The target is a helix-turn-helix domain-containing protein.

Target sequence: MDKERLEIPVWEKMNLTVEEAAAYSNIGIRTLQDKLREPGCPFVIKIGNRKLVKRKAFEKYIEQNIRL

Starting antibody Fv: VH: EVQLLESGGGLVQPGGSLRLSCAASGFTSDDIIMSWVRQAPGKGLEWVSSINLDLDLAYYADSVKGRFTISRDNSKNTLYLQMNSLRAEDTAVYYCARGFYEEEDPYEVMVVWGQGTTVTVSS VL: QAVLTQPASLSASPGASASLTCTLRSGINVFRQTVYWYQQKPGSPPQYLLRYKLFSPKQQGSGVPSRFSGSKDASANAGILLISGLQSEDEADYYCMIDHVFEDVFGGGTKLTVL

The two are predicted to dock like this:
């Protein structure tokens, strides 16, 4: 089925799925899942029952923890 | 005590198919990650496939993509590996491995291992 | 290039310490990976030892003796498994593993001999 949809590159999206965030950062998907559930995680956002990654906050967090 | 028991291994010709099963018994947690890992004779461990129940996704090593399918039954007590188009290099002991859910650490992987089932692919 | 590189063998005396390394390929930062360690004795399945989480201190599996510990070495881009007070039963194969994007990747394993 050829349907029109908005394709936004990962680096332009405001929120990423955990899968997109893993591919974007080269961090393991399970490692990210674990981080997203930590209290006070600065880059998690819940929409309904789903957890998403706030891309800009995620990038800032990674830059601040460069020795990661 | 949680125990894992693999079955379904055997001798098969190249191009053949097998379905491996992994049954869990004893007290089981709501583990999220279920995996298959194999070990060829005299070789190291090789990850084959995992299912991530939290994301409802399955992942495969490049060496098995398109040939193997990981699945589970509705009860979540049995994990399967459907292996098609088998090759000699698929000869290995196949281990079922599962995480163990804990509130503090729900995404632990490969904490509990079965004893393995042997798959031999030869003519 | 192998994703994870482990030395094939290592020998140490009883009572001494052994430091097992798991070196990540260039382009994969050890501090951005969760590193898992497994022990395998002949004829047996692997057994989980411990893991070192992303951004977190070492986390050791239940029932693992305190003489087993994990760390990371930034200069070597490596995960480290330290076994102190070596005992004869520590003689085994040791594997590291990481979750890299969507895959789990094992190192080639190190055979530890306790002489």
């Amino acid at each position: 089925m050829d349907k029109e949809r908005l394709e936004i590159p990962v680096w332009e999206k405001m929120n990423l799925t955990v899968e997109e965030a893993a591919a974007y950062s080269n961090i393991g998907i399970r490692t990210l899942q674990d981080k997203l559930r930590e209290p006070g995680c600065p880059f998690v956002i819940k929409i309904g029952n789903r957890k998403l990654v706030k891309r800009k906050a995620f990038e800032k967090y990674i830059e601040q923890n460069i020795r990661l | 005590e949680v125990q894992l028991l693999e079955s379904g291994g055997g001798l098969v010709q190249p191009g053949g198919s097998l379905r491996l099963s992994c049954a869990a018994s004893g007290f089981t947690s709501d583990d999220i990650i279920m995996s298959w890992v194999r070990q060829a004779p005299g070789k190291g461990l090789e990850w084959v496939s995992s299912i991530n129940l939290d994301l409802d996704l399955a992942y495969y090593a490049d060496s098995v993509k398109g040939r193997f399918t990981i699945s589970r039954d509705n009860s979540k007590n049995t994990l399967y590996l459907q292996m098609n188009s088998l090759r000699a290099e698929d000869t290995a002991v196949y281990y079922c491995a599962r995480g163990f859910y804990e509130e503090e650490d729900p995404y632990e992987v490969m904490v509990v291992w079965g004893q393995g089932t042997t798959v031999t692919v030869s003519s | 290039q192998a994703v994870l590189t482990q030395p094939a063998s290592l020998s140490a005396s009883p009572g001494a310490s052994a430091s097992l390394t798991c070196t990540l390929r260039s382009g994969i930062n050890v501090f951005r990976q969760t590193v898992y360690w497994y022990q395998q004795k002949p004829g047996s399945p692997p057994q989980y030892l411990l893991r070192y989480k992303l951004f977190s201190p070492k986390q050791q599996g239940s029932g693992v003796p305190s003489r087993f510990s994990g760390s990371k070495d930034a200069s070597a881009n490596a995960g480290i498994l330290l076994i102190s007070g070596l005992q004869s039963e520590d003689e085994a194969d040791y594997y590291c593993m990481i979750d890299h994007v969507f895959e789990d990747v094992f190192g080639g394993g190190t055979k530890l001999t306790v002489l």

All complexes here are computed models, so every binding outcome is a prediction rather than a measurement.

The first mutant, H:G99D, is a better predicted binder than the start and becomes the running best. (H: and L: mark the heavy and light chains, each numbered sequentially; target residues have no prefix.) The starting design cannot be placed reliably on the target, whereas the new CDR-H3 aspartate forms a salt bridge with the helical residue R30. That charge pair probably supplies an anchor that glycine cannot.

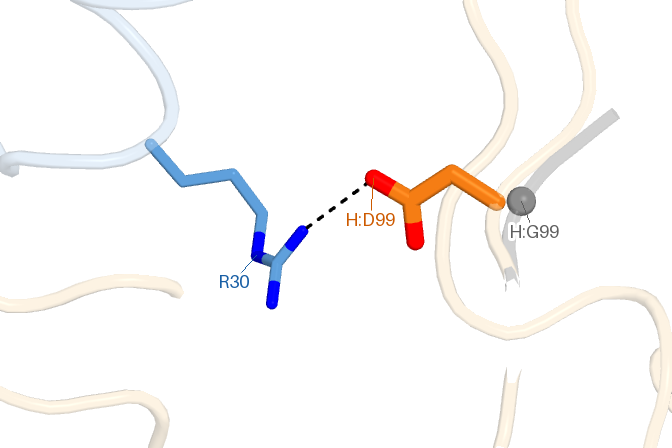
H:G99D beside target R30, with the old binder overlaid on the new pose, the old side chain in gray, the new in orange and the target in blue. Throughout, dashed lines are the polar contacts of just the one model drawn; only those that persist from model to model count as bonds in the text.

H:L57M with H:V109E is expected to reduce affinity greatly. In the running best, H:L57 of CDR-H2 lies against V18, E19, I29 and Q33, and H:V109 of CDR-H3 against R30. The mutant has no reliable pose, so contacts cannot tell us which mutation is responsible.

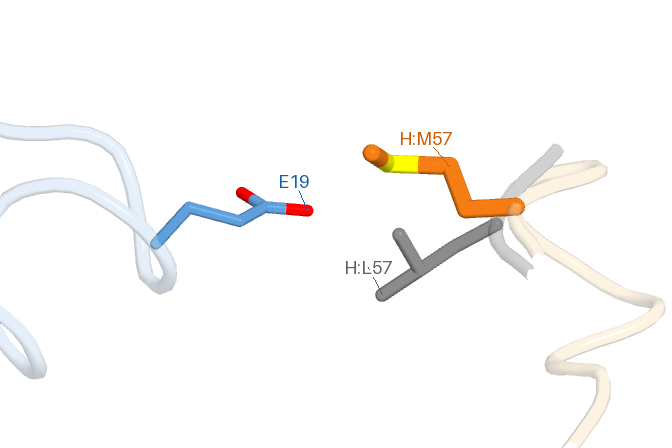
H:L57M with target E19, the old binder overlaid on the new pose.

L:F102D is predicted to be neutral and is not kept. The CDR-L3 phenylalanine rests on E19, A23 and I29, while aspartate only grazes I29. Elsewhere, H:N52 gains contact with Q33 and L:F31 leaves R67. In this background, the ring appears dispensable.

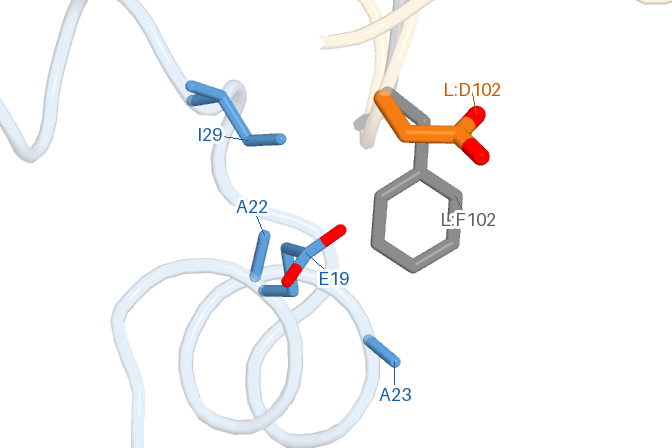
L:F102D among target E19, A22, A23 and I29.

Combining H:N52D and L:V101G gives a far poorer predicted binder. Beforehand, H:N52 of CDR-H2 just brushes Q33, and L:V101 of CDR-L3 makes a main-chain hydrogen bond with I29. Afterward, the model finds no dependable placement, which leaves the cause unresolved.

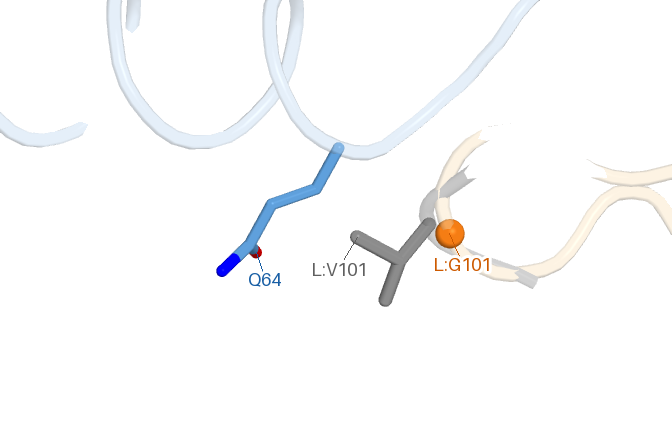
L:V101G with target Q64, the old binder superimposed on the new pose.

H:I33F with H:L57S is predicted to be beneficial, and both mutations enter the running best. In CDR-H1, isoleucine contacts R30 and Q33, whereas phenylalanine covers I29 and R30. Serine gives up the leucine's broad packing but hydrogen-bonds to E19, while H:L55 settles against E19 and I29 and H:D54 bonds to Q33. The larger ring and smaller polar residue may together improve the fit, though neither is tested alone.

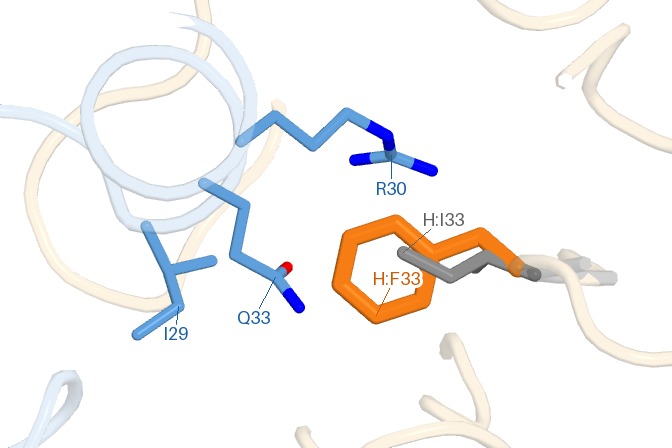
H:I33F with target I29, R30 and Q33, the old binder overlaid on the new pose.

L:F102N is predicted to bind much worse. The ring's contacts with E19 and A23 give way to a glancing touch on I29, and H:N52 and H:D54 lose their hydrogen bonds to Q33. Why is aspartate tolerated earlier? Perhaps the ring matters more once H:L57 no longer covers the neighboring surface, but both the substitution and the background differ.

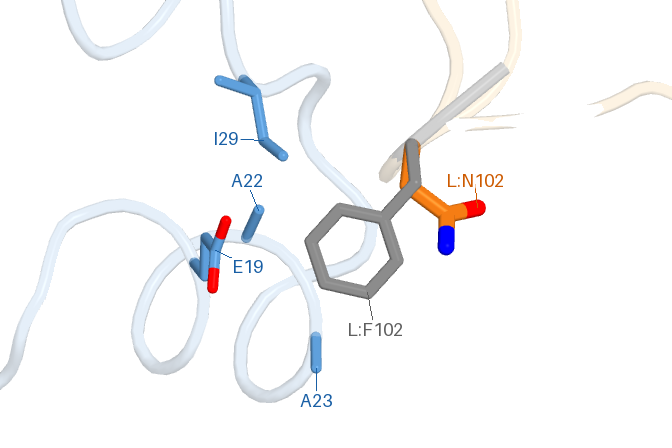
L:F102N among target E19, A22, A23 and I29.

L:D104W is predicted to be strongly deleterious. This CDR-L3 aspartate forms a salt bridge with R30, and with tryptophan no convincing complex emerges. Lost charge pairing and added bulk are both plausible causes.

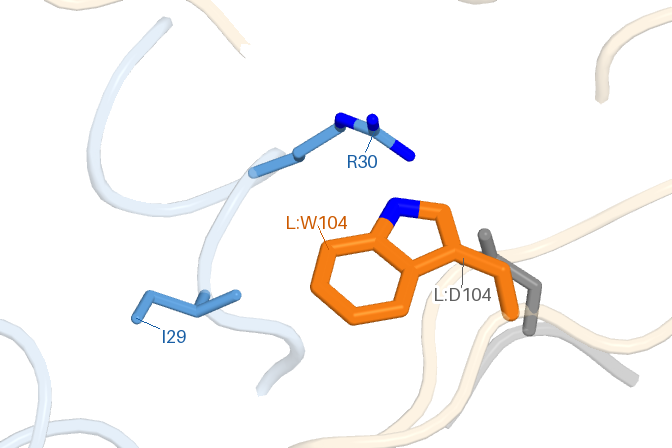
L:D104W beside target I29 and R30.

H:D99E with H:Y107R leaves expected affinity about the same, and the running best stands. Glutamate preserves the salt bridge to R30, suggesting that either acid can serve. In CDR-H3, H:Y107 lies against R30 and D34, while its arginine replacement finds no lasting partner. New hydrogen bonds, including one from H:Y101 to D34, may offset the losses.

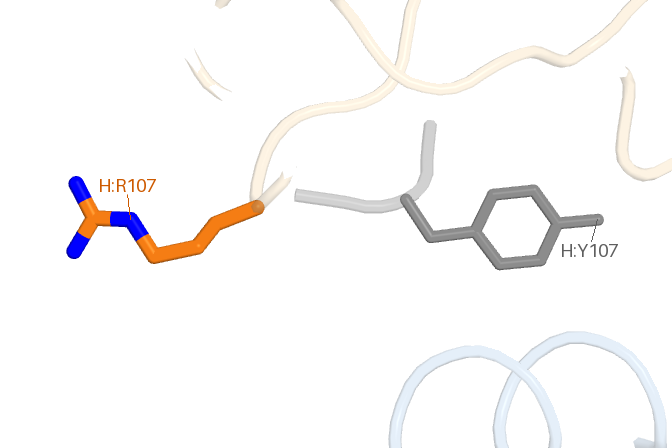
H:Y107R, with the old binder overlaid on the new pose and no target residue near enough to draw.

The mutant carrying H:F33E and L:F102D is a much poorer predicted binder. Glutamate keeps contact with R30 and even adds a salt bridge, but loses I29, as does H:L55. The light-chain aspartate gives up the packing against E19 and A23. Another charge pair apparently cannot make up for removing both rings.

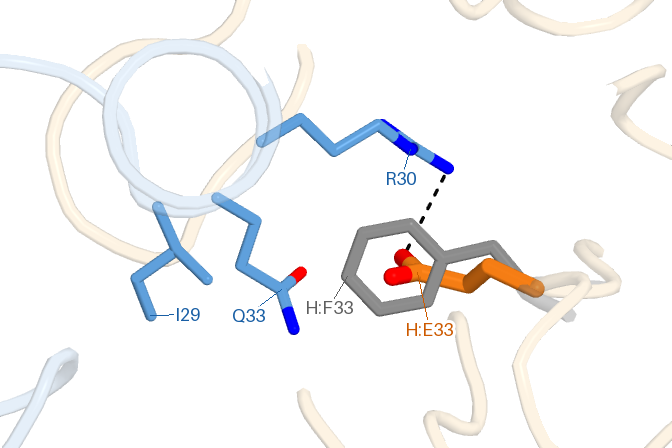
H:F33E with target I29, R30 and Q33.

Together, H:F33L and L:R32Q are expected to reduce affinity sharply. Leucine reaches R30 but not I29, and the CDR-H2 hydrogen bonds to Q33 disappear. In CDR-L1, arginine bonds to the backbone of I62, N65 and I66, whereas glutamine only skims I27, I62 and L68. Either mutation could account for the decline.

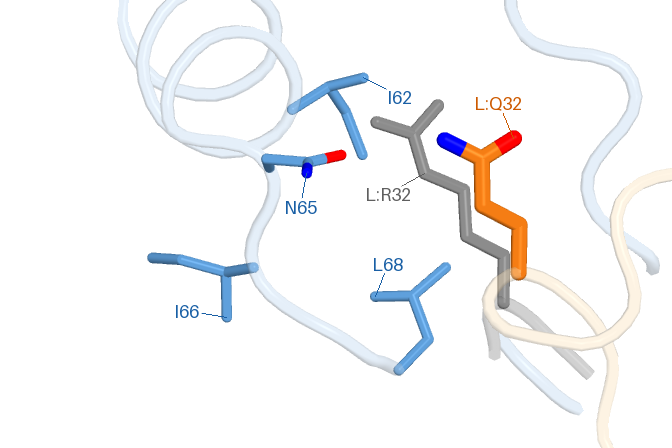
L:R32Q near target I62, N65, I66 and L68.

L:D99T is predicted to bind far worse. This CDR-L3 aspartate nestles against G28 and R30, hydrogen-bonding to the backbone of I29, R30 and T31 and to the T31 side chain. Threonine retains only packing with R30. Backbone NH groups are exposed at the start of a helix, so the carboxylate probably caps this one in a way that a neutral hydroxyl cannot.

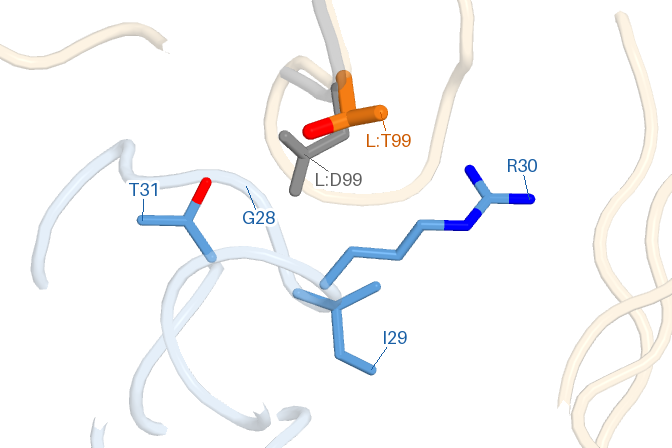
L:D99T with target G28, I29, R30 and T31.

H:Y101S with L:F31L is predicted to be neutral, and neither is carried forward. In CDR-H3, serine exchanges the tyrosine's packing against R37 for a hydrogen bond to it. In CDR-L1, leucine keeps the contact with R67 and the main-chain bond to L68, and also reaches I66. Each position retains its partners, which may explain the tolerance, although the CDR-H2 bonds to Q33 are lost.

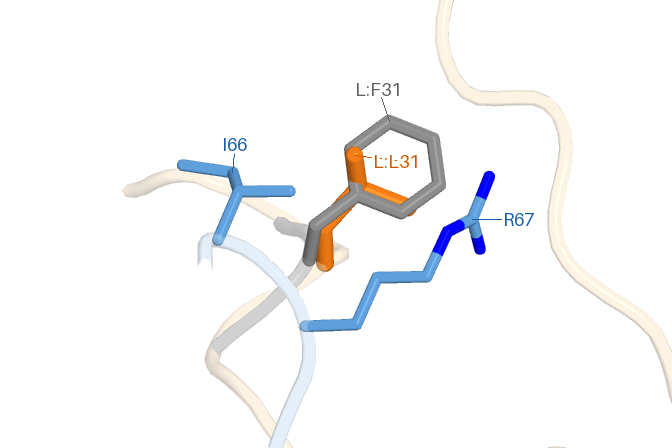
L:F31L beside target I66 and R67.

Pairing H:F33E with L:D99S is predicted to be highly deleterious. It removes both the ring over I29 and R30 and the carboxylate at the start of their helix, and the binder no longer adopts a trustworthy pose. This agrees with earlier mutants at these positions, without separating their effects.

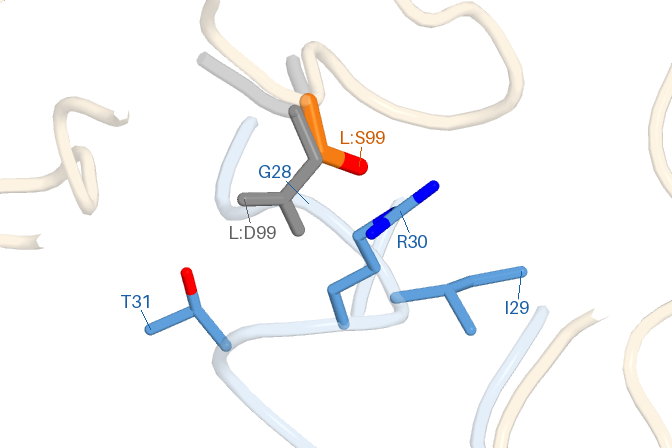
L:D99S with target G28, I29, R30 and T31.

L:R32L with L:V101G is expected to enhance affinity, and this mutant becomes the running best. Leucine forfeits the arginine's bonds to the target backbone and only lightly meets I27, I62 and I66. Glycine loses the valine's packing against A22 and N26, but keeps the main-chain bond to I29 and adds one to N26, whose backbone L:H100 now bonds to as well.

Glycine may let CDR-L3 fit more closely along the target loop, though the gain belongs to the pair. The result also casts suspicion on H:N52D and H:F33L, the mutations that accompany earlier changes at these light-chain positions.

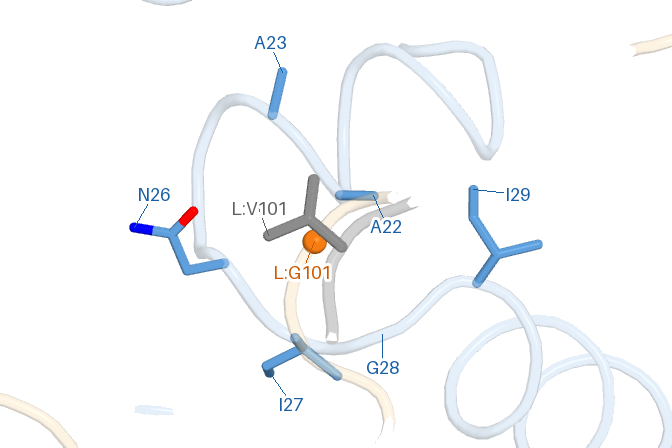
L:V101G among target A22, A23, N26, I27, G28 and I29.

On its own, H:N52D gives a far poorer predicted binder. Asparagine hydrogen-bonds to Q33, whereas aspartate hardly reaches it. H:D54 also releases Q33, and the backbone bonds from H:E102 and H:D105 to R37 vanish. An added negative charge near H:D54 may unsettle the loop.

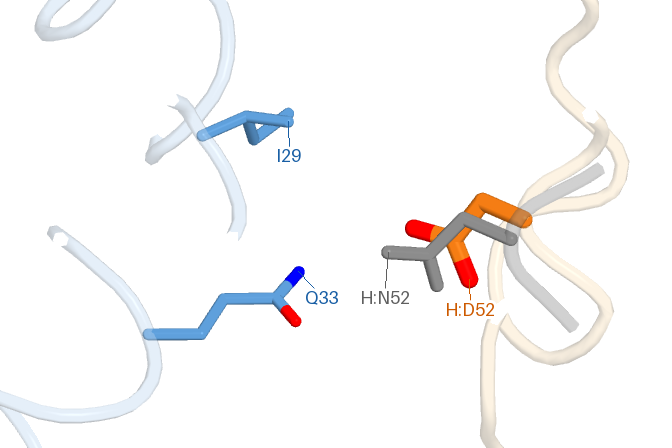
H:N52D beside target I29 and Q33.

L:K53Y is expected to reduce affinity substantially. The CDR-L2 lysine forms salt bridges with D34 and E38, while tyrosine offers only a hydrogen bond to E38. This acidic patch seems to favor a positive partner.

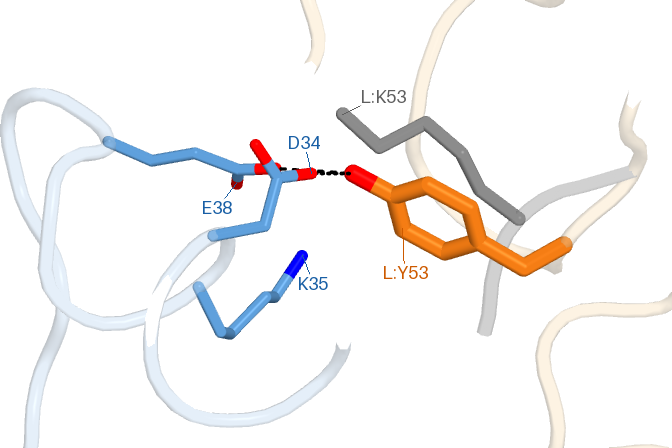
L:K53Y with target D34, K35 and E38.

When H:N52D and L:K53Y are combined, the mutant is predicted to bind much worse than the running best. Here aspartate does hydrogen-bond to Q33, and tyrosine lies against D34 and E38, bonding to E38 and the K35 backbone. Yet the lysine's salt bridges are absent, as are the H:D54 bond to Q33 and the CDR-H3 backbone bonds to R37. The new contacts apparently do not replace these.

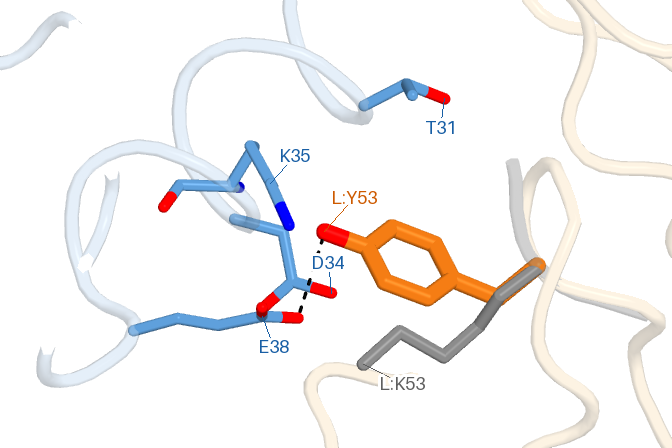
L:K53Y with target T31, D34, K35 and E38.

H:S29I with H:Y101R is predicted to be strongly deleterious. Neither serine nor isoleucine at the CDR-H1 position holds a contact with the target. Arginine, like the tyrosine it replaces, lies against R37, but now brings like charges together, and the CDR-H3 backbone bonds to R37 are lost. Repulsion is the likelier explanation, since uncharged serine is tolerated there in an earlier pair, but an indirect effect of H:S29I remains possible.

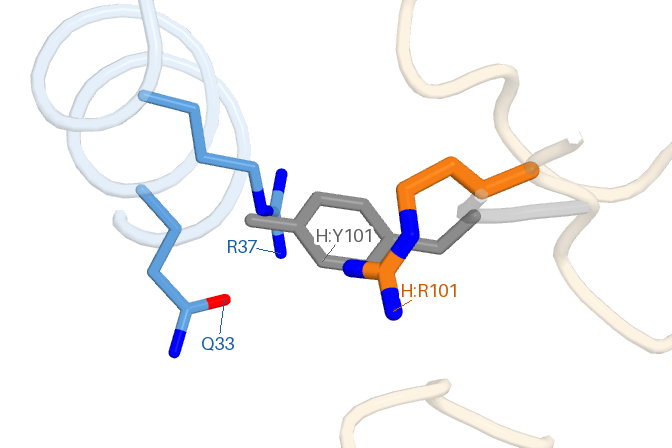
H:Y101R beside target Q33 and R37.

The best design overall carries H:I33F, H:L57S, H:G99D, L:R32L and L:V101G. It is a far better predicted binder than the start, and its interface is modeled with moderate confidence.

Final sequence: VH: EVQLLESGGGLVQPGGSLRLSCAASGFTSDDIFMSWVRQAPGKGLEWVSSINLDLDSAYYADSVKGRFTISRDNSKNTLYLQMNSLRAEDTAVYYCARDFYEEEDPYEVMVVWGQGTTVTVSS VL: QAVLTQPASLSASPGASASLTCTLRSGINVFLQTVYWYQQKPGSPPQYLLRYKLFSPKQQGSGVPSRFSGSKDASANAGILLISGLQSEDEADYYCMIDHGFEDVFGGGTKLTVL

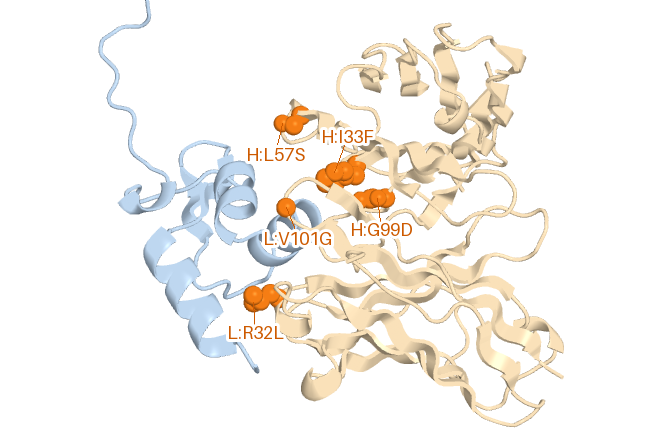
The whole final complex, with the target in pale blue, the binder in pale orange and side chains that differ from the start as orange spheres.

The predictions favor a binder built around R30 and the start of its helix. Acidic side chains at H:99 and L:104 pair with that arginine, and aspartate at L:99 meets the exposed backbone and T31. Phenylalanine at H:33 covers I29 and R30, while H:L55 and L:F102 provide nonpolar surface around E19 and I29. Small residues are favored nearby, each as part of a pair of mutations: serine at H:57 bonds to E19, and glycine at L:101 bonds through its main chain to N26 and I29.

Farther along the helix, the models prefer neutral asparagine at H:52 facing Q33, lysine at L:53 facing D34 and E38, and an uncharged residue at H:101 beside R37. L:31, L:32 and H:107 appear more permissive. The predictions argue against replacing the acids at L:99 and L:104, removing the charge at L:53, and placing an acid at H:52 or a positive charge next to R37. They also disfavor giving up the rings at H:33 and L:102 once H:57 is serine.